The target is a DUF4440 domain-containing protein from Alphaproteobacteria.

Target sequence: MNNKLDNHQGINLAKSETAVIESLYQDWITAVETGNTDLYLSVLSENIELIPTDAPALRTNKDYGDFLKTVFVDDSFKINQIGDREIIISGNLAYARYDYEIIRTSKNDQISYPTIRNFLDILMKNESGNWKVTKHIWNYTEPDVIP

Starting minibinder sequence: SSPMTNEEAIELLKKVEEAAKKDAQEVKRLVEKNVKRLDARKAGALYQTLDSIYEKTDSEELKEVLTEMGKLAYARIVV

Computed backbone of the complex, before any changes:
Amino acid sequence: MNNKLDNHQGINLAKSETAVIESLYQDWITAVETGNTDLYLSVLSENIELIPTDAPALRTNKDYGDFLKTVFVDDSFKINQIGDREIIISGNLAYARYDYEIIRTSKNDQISYPTIRNFLDILMKNESGNWKVTKHIWNYTEPDVIP
Amino acid sequence: SSPMTNEEAIELLKKVEEAAKKDAQEVKRLVEKNVKRLDARKAGALYQTLDSIYEKTDSEELKEVLTEMGKLAYARIVV
């Protein structure tokens, strides 16, 4: 029997759909840690809803891009993943459940502001076959700031 | 300076609410001076306070300030 089929399967296992989605999340982490707005937006669908705990959702990739550039002017970020990312895929729909410590550091004085966030995302594979995040919501593990 | 404590953040929010009754530029000064010291949770609380004032005021000058200051708070919430 032809050994080419065995080698093909071994190589393709590294590119499973779960591995593809994990690679997208690594790109997202890199984007945040390097302040790369274009890379950040590349992981999001045009119909993205970013749903913070304490403020209105952001819609549309375009308006978020301009806003995000202002975020990276004053601050740098480090992401420490807590535990594994749970990725479940059904057809062209997926969810991802994960936790990060996100550390904002002010460029002006180097003071750091850590938070731990619990994320749940919805992803969809678009017509080009690329996975994009369509819903991104989080809450915090700490008690409320203002009772 | 140091990160703002919960008690300091509560005091800031009270000052912003009082300033909003009189002087939009004082709201701007308070937020611009302090927002960098807020972690994401406290920035969220500030955003909610600014939004509440925005919904209640008829002052266009104050609405413009609240919109600008809301963007500063929002920048510390999202990423």
């Amino acid at each position: 029997m032809n050994n080419k089929l065995d080698n093909h399967q071994g190589i393709n296992l590294a590119k499973s759909e779960t591995a593809v989605i994990e690679s997208l999340y690594q790109d997202w982490i890199t984007a945040v840690e390097t302040g790369n707005t274009d890379l950040y937006l590349s992981v999001l669908s045009e119909n993205i809803e970013l749903i913070p705990t304490d403020a209105p959702a952001l819609r549309t990739n375009k308006d978020y891009g301009d806003f995000l550039k202002t975020v990276f002017v004053d601050d740098s970020f480090k992401i420490n993943q807590i535990g594994d990312r749970e990725i479940i895929i059904s057809g062209n729909l997926a969810y991802a459940r994960y936790d990060y410590e996100i550390i904002r550091t002010s460029k002006n004085d180097q003071i750091s502001y850590p938070t731990i966030r619990n994320f749940l995302d919805i992803l969809m594979k678009n017509e080009s076959g690329n996975w994009k995040v369509t819903k991104h919501i989080w809450n915090y593990t700490e008690p409320d700031v203002i009772p | 300076s140091s990160p703002m404590t919960n008690e300091e953040a509560i005091e800031l929010l009270k000052k912003v609410e009082e300033a909003a009754k009189k002087d939009a530029q004082e709201v701007k000064r308070l937020v611009e001076k302090n927002v960098k010291r807020l972690d994401a949770r406290k920035a969220g609380a500030l955003y909610q306070t600014l939004d509440s004032i925005y919904e209640k005021t008829d002052s266009e000058e104050l609405k413009e300030v609240l919109t600008e200051m809301g963007k500063l708070a929002y920048a510390r919430i999202v990423v």

All structures and binding outcomes here were predicted computationally, and none was measured in an experiment.

## Design 1: Lys42→Ala

Lys42, in the binder's third helix, rested against the target's Val145. With alanine there, predicted binding paralleled that of the starting design, which was retained. Ala42 hardly reached Val145, and binder Arg41 lost its salt bridge to target Asp144. Binder Ala45 now met Val145, however, which may have compensated.

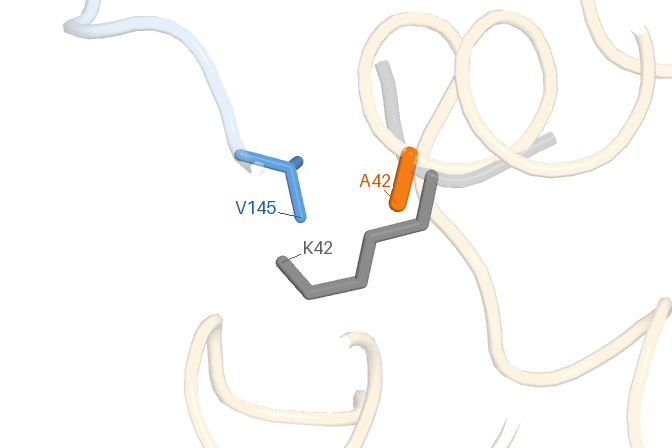
Lys42→Ala beside target Val145, with the old side chain in gray, the new one in orange and the target in blue. Here and below, any dashes link polar atoms that lie close in one sampled model; the discussion ignores those that don't recur across predictions.

## Design 2: Arg37→Lys

Arg37, in the binder's second helix, only grazed target Tyr113. The predicted effect of lysine on binding was neutral, and arginine stayed. Lys37 made the same marginal contact, as might be expected when one long, positively charged side chain replaces another at the edge of an interface.

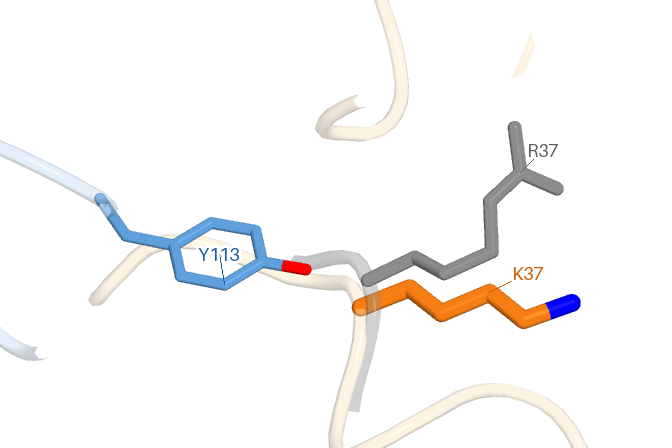
Arg37→Lys beside target Tyr113.

## Design 3: Tyr74→Asp

Tyr74, in the binder's fourth helix, lay against target Pro52, Ala55, Leu58 and Phe67 and hydrogen-bonded to the backbone of Pro56. The aspartate variant's predicted affinity decreased, so it was dropped. Of those partners, Asp74 kept only Phe67. A short, charged side chain probably could neither cover this nonpolar patch nor reach the backbone as tyrosine had.

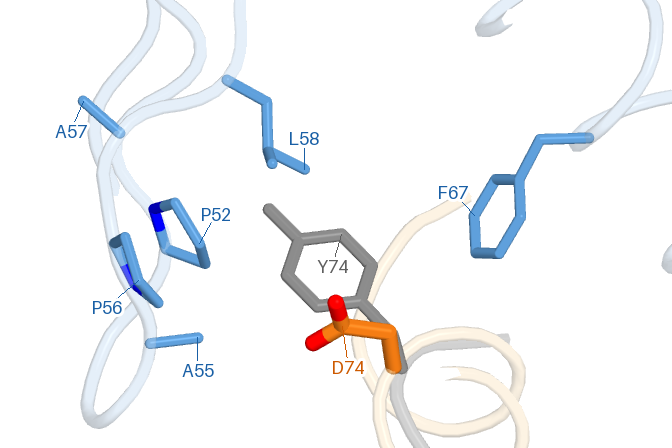
Tyr74→Asp among target Pro52, Ala55, Pro56, Ala57, Leu58 and Phe67.

## Design 4: Lys71→Leu

Lys71, also in the binder's fourth helix, made only a glancing contact with target Phe67. The leucine variant matched the starting design in modelled binding and was not kept. Leu71 was just as peripheral, suggesting that a hydrophobic side chain adds little unless it reaches a surface it can bury.

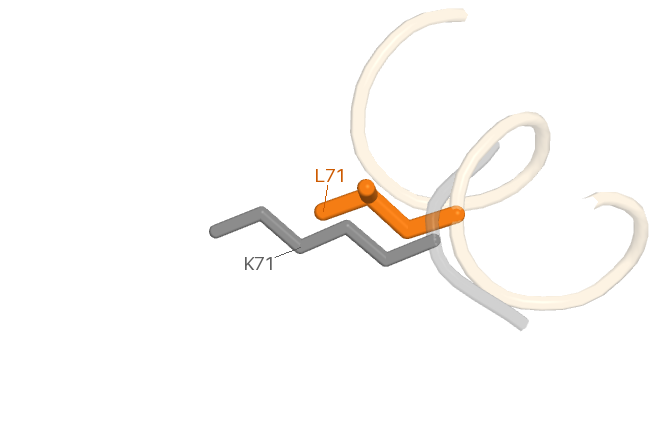
Lys71→Leu, with no target residue near enough to be drawn.

## Design 5: Val79→Met

Val79, the binder's last residue, touched target Phe72 and Phe77. Methionine had a neutral effect on computed binding, so valine remained. Met79 additionally reached target Val32, Tyr40, Leu68 and Val71, and its backbone hydrogen-bonded to Arg117. The cost of immobilizing a flexible side chain may have offset this wider contact.

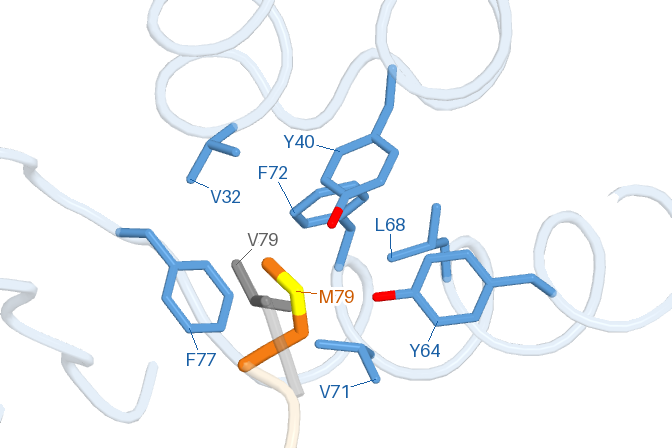
Val79→Met among target Val32, Tyr40, Leu68, Val71, Phe72 and Phe77.

## Design 6: Val79→Gln

The same binder valine, next to target Phe72 and Phe77, was changed to glutamine. Predicted affinity fell below that of the starting design, and the substitution was discarded. Gln79 kept Phe77 but lost Phe72. Glutamine is close in size to the tolerated methionine, so the likely problem was its polar amide in hydrophobic surroundings.

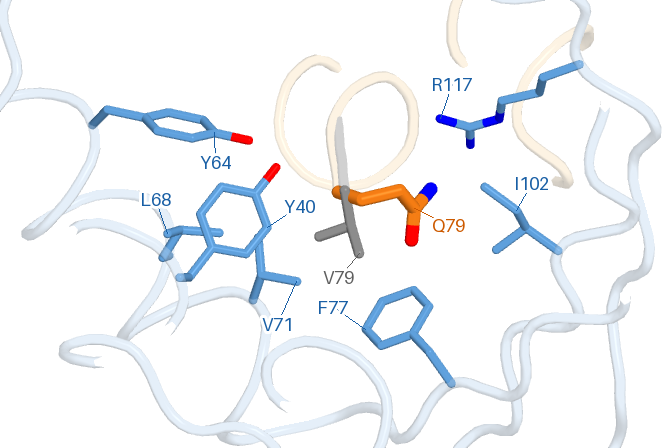
Val79→Gln among target Tyr40, Tyr64, Leu68, Val71, Phe77, Ile102 and Arg117.

## Design 7: Ile77→Met

Ile77, at the end of the binder's fourth helix, contacted target Pro52 and made a backbone hydrogen bond to target Arg117. The methionine variant's predicted binding was level with the starting design's, and isoleucine stayed. Met77 traded Pro52 for Ala55 while preserving the backbone bond, apparently an even exchange of nonpolar contacts.

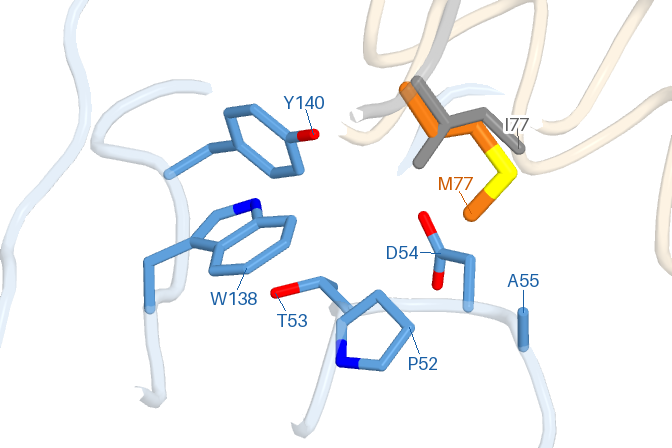
Ile77→Met near target Pro52, Ala55, Trp138 and Tyr140.

## Design 8: Val79→Gly

This substitution removed the binder's terminal side chain, which had touched target Phe72 and Phe77. The effect on modelled binding was negative, and valine was retained. Gly79 formed a backbone hydrogen bond to target Arg117 but met neither ring. The bond seemingly could not make up for the missing hydrophobic contact and a more flexible tail.

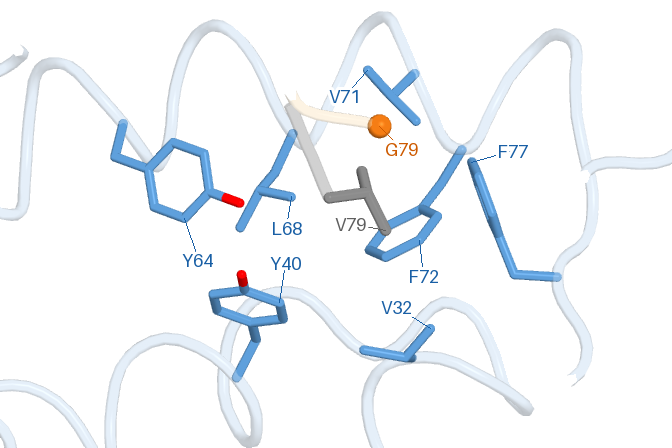
Val79→Gly among target Val32, Tyr40, Tyr64, Leu68, Val71, Phe72 and Phe77.

## Design 9: Ile77→Glu

Binder Ile77, with its side chain on target Pro52 and its backbone bonded to Arg117, became glutamate. Predicted affinity was maintained, leaving the starting design in place. Glu77 gave up Pro52, kept the Arg117 bond and hydrogen-bonded to target Tyr140 and the backbone of Thr53. These polar partners may explain why a charge was tolerated here.

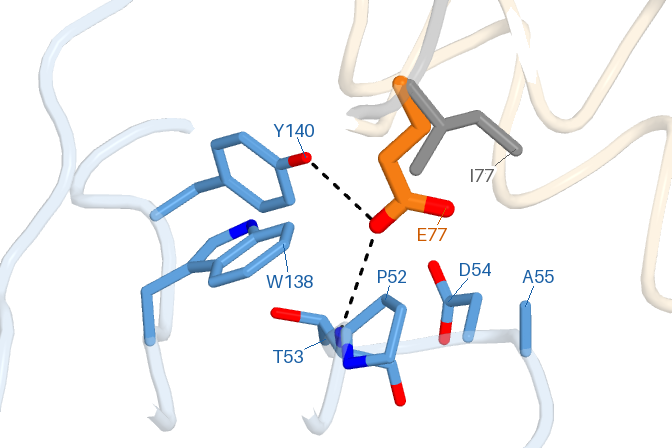
Ile77→Glu near target Pro52, Thr53, Trp138 and Tyr140.

## Design 10: Leu38→Trp

Leu38, in the loop between the binder's second and third helices, hydrogen-bonded through its backbone to target Arg104. The tryptophan variant was predicted to bind about as well as the starting design and was not adopted. Trp38 lost that bond and only brushed target Tyr113. Arg104 bonded instead to the backbone of binder Ala75, perhaps balancing the loss.

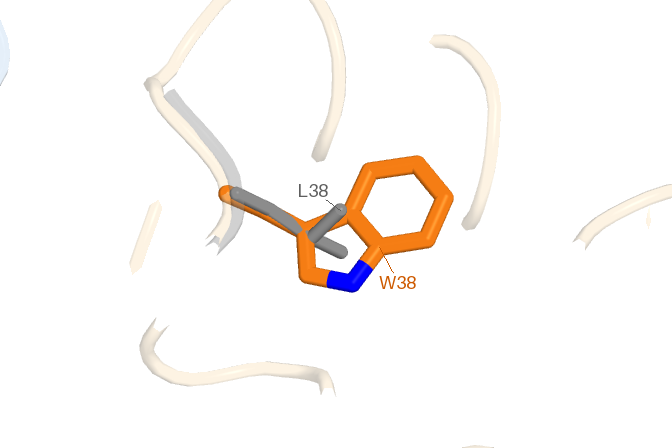
Leu38→Trp, with no target residue close enough to be shown.

## Design 11: Asp39→Leu

Asp39, in the same binder loop, sat against target Tyr113. Leucine had a strongly negative effect on predicted binding and was rejected. The variant could not be placed reliably on the target, so no new contacts could explain the result. Aspartate just before a helix often stabilizes its first turn, and losing that support is one possibility.

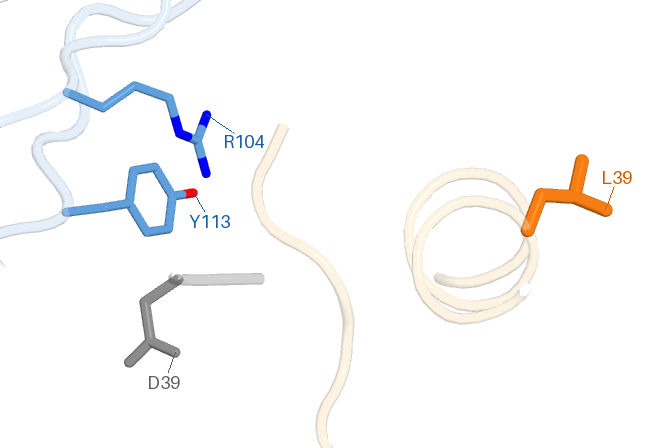
Asp39→Leu laid onto the earlier design's pose, beside target Arg104 and Tyr113.

## Design 12: Gln48→Lys

Gln48, in the binder's third helix, touched target Asp54. The lysine variant's predicted affinity increased, making it the best design so far, and Lys48 was carried forward. It kept the contact and formed salt bridges with target Asp54 and Asp144. Replacing a neutral amide with a positive charge beside these acidic residues probably accounted for the gain.

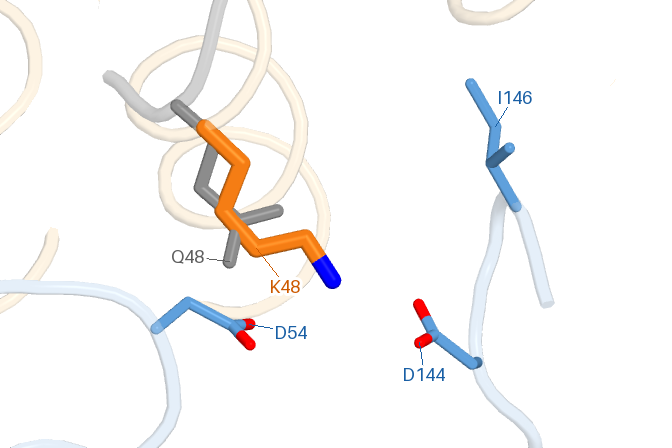
Gln48→Lys beside target Asp54, Asp144 and Ile146.

## Design 13: Lys36→Arg

In the Lys48 design, Lys36 of the binder's second helix made a salt bridge with target Asp74 and a backbone hydrogen bond to Tyr113. The arginine variant underperformed that design in predicted binding and was dropped. Arg36 kept the salt bridge, but its backbone bond switched to target Arg104, and binder Tyr74 lost its packing against target Pro56. The bulkier group may have shifted the fit despite conserving the charge.

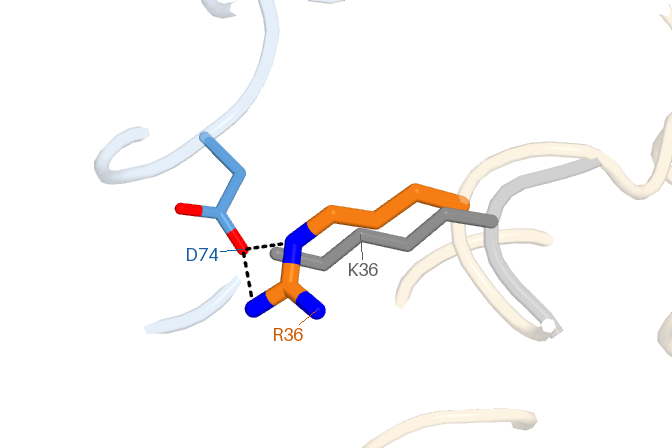
Lys36→Arg beside target Asp74.

## Design 14: Ala75→Arg

Ala75, in the binder's fourth helix, had a backbone hydrogen bond to target Arg104. The computed effect of arginine on binding was neutral, and the Lys48 design stood. Arg75 kept that bond, adding a salt bridge to target Asp74 and a hydrogen bond to the backbone of Thr70. Such polar contacts compete with water, which may explain the lack of benefit.

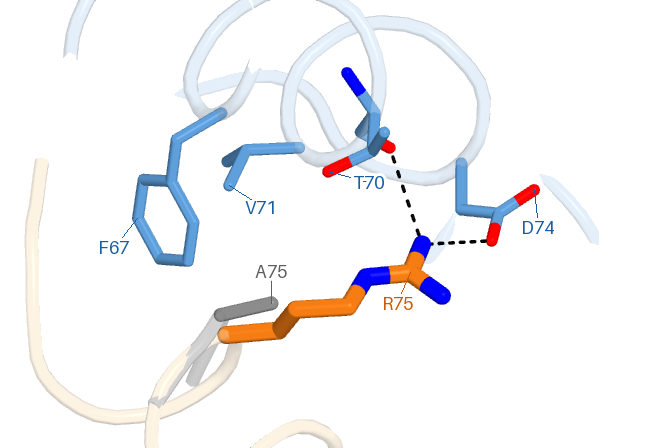
Ala75→Arg near target Phe67, Thr70, Val71 and Asp74.

## Design 15: Gly44→Met

Gly44, in the binder's third helix, scarcely contacted target Asp54. With methionine, predicted affinity fell far below that of the best design so far, so glycine stayed. Met44 pressed against target Thr53, Asp54 and Tyr140, while binder Val79 lost its backbone bond to target Tyr40 and its contact with Ile102. The added bulk probably acted as a wedge, disturbing the fit elsewhere.

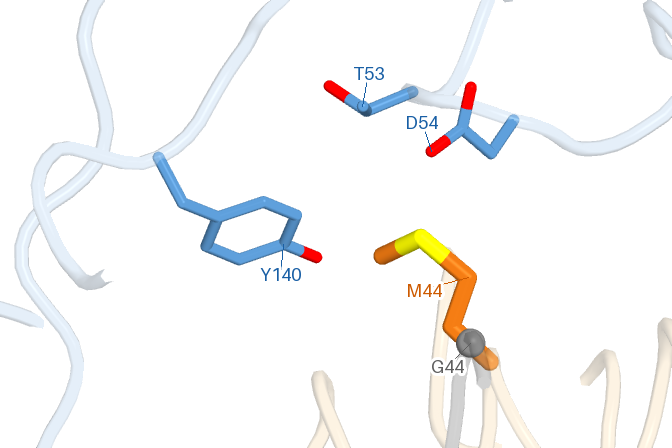
Gly44→Met beside target Thr53, Asp54 and Tyr140.

## Design 16: Arg37→Met

Binder Arg37, still only skimming target Tyr113, was changed to methionine. Modelled binding fell short of the best design so far, and arginine was retained. Met37 also made little contact, but nearby backbone bonds rearranged and binder Tyr74 lost its packing against target Pro56. Since lysine had been tolerated, positive charge may matter here, although the residue's own contacts did not show why.

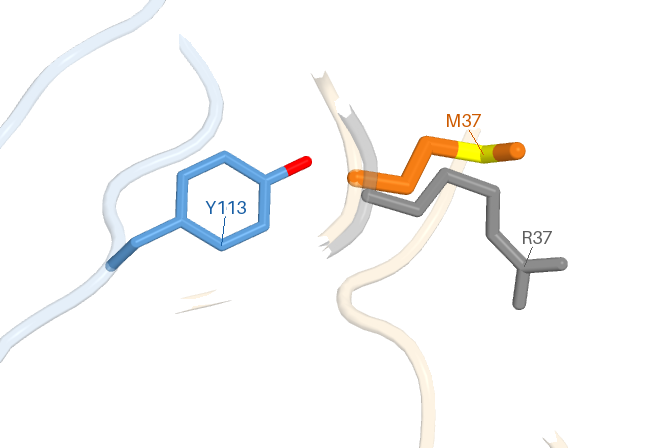
Arg37→Met beside target Tyr113.

## Design 17: Ala40→Glu

Ala40, at the start of the binder's third helix, touched target Tyr140. The effect of glutamate on predicted binding was positive, and Glu40 joined Lys48 in the best design so far. It lay against target Thr115 and Tyr140, formed a salt bridge with Arg117 and hydrogen-bonded to Trp138 and Tyr140. An opposite charge together with hydrogen-bond donors likely repaid the cost of taking a carboxylate out of water.

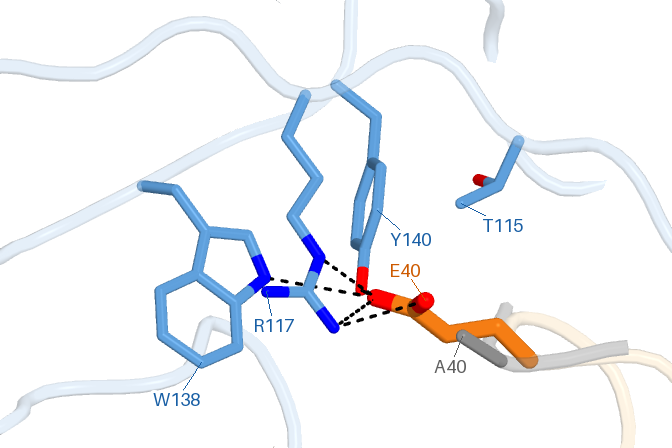
Ala40→Glu among target Thr115, Arg117, Trp138 and Tyr140.

## Design 18: Ala75→Arg

Arginine was tried again, now on the Ala40→Glu + Gln48→Lys design, where binder Ala75 touched target Phe67 and bonded through its backbone to Arg104. Computed affinity was maintained, and alanine stayed. Arg75 kept the backbone bond and exchanged Phe67 for target Val71. Its earlier salt bridge did not reappear, suggesting that the long side chain had no strongly preferred partner.

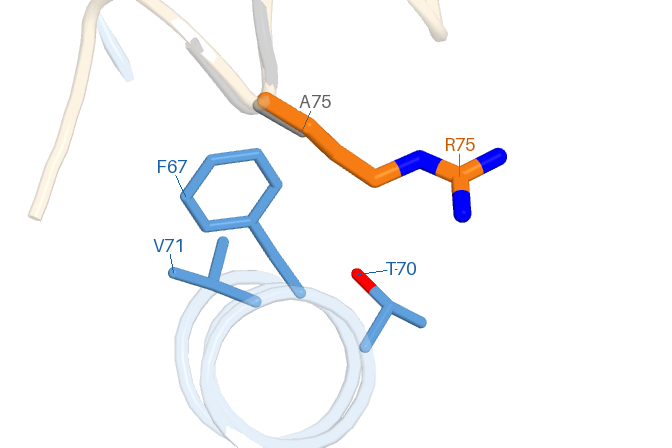
Ala75→Arg near target Phe67, Thr70 and Val71.

## Design 19: Val79→Pro

Binder Val79 now touched target Phe72 and Phe77 and made a backbone hydrogen bond to target Tyr40. The proline variant outperformed the best design so far in predicted binding and was kept. Pro79 nestled against target Val32, Tyr40, Phe72 and Phe77, with its backbone bonded to Arg117, while binder Tyr74 and Ile77 regained contact with target Pro52. Proline's ring probably supplied the nonpolar surface that glutamine and glycine lacked, without methionine's flexibility.

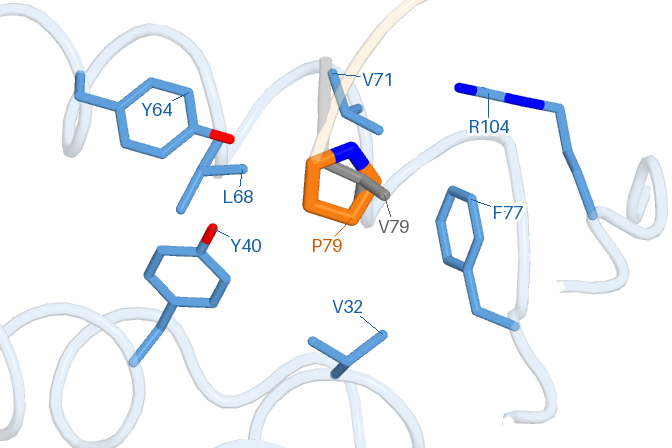
Val79→Pro among target Val32, Tyr40, Tyr64, Leu68, Val71, Phe77 and Arg104.

## The final design

The best design overall was Ala40→Glu + Gln48→Lys + Val79→Pro. It was predicted to bind far better than the starting design, and its interface was modelled with confidence.

Final sequence: SSPMTNEEAIELLKKVEEAAKKDAQEVKRLVEKNVKRLDERKAGALYKTLDSIYEKTDSEELKEVLTEMGKLAYARIVP

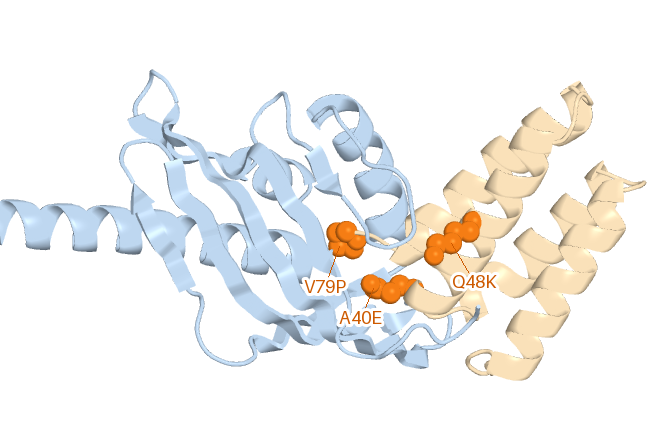
The whole final complex, with the target in pale blue, the binder in pale orange and the side chains of binder Glu40, Lys48 and Pro79 as orange spheres.

## What this target wants from a binder

Along the binder's third helix, the predictions favored charges with well-placed partners: glutamate at position 40 for target Arg117 and Tyr140, and lysine at 48 for target Asp54. Toward the binder's C-terminus they favored nonpolar contact, with tyrosine at 74 covering target Pro52, Ala55, Leu58 and Phe67. Binder position 79 suited a hydrophobic residue against target Phe72 and Phe77, and compact, rigid proline did best of those tried.

The predictions also favored keeping binder Lys36, Asp39, Gly44 and a positive residue at 37, while positions 38, 42, 71, 75 and 77 tolerated the substitutions tried without benefit. They argued against aspartate at 74 and glutamine or glycine at 79, and most strongly against leucine at 39 or a bulky residue such as methionine at 44.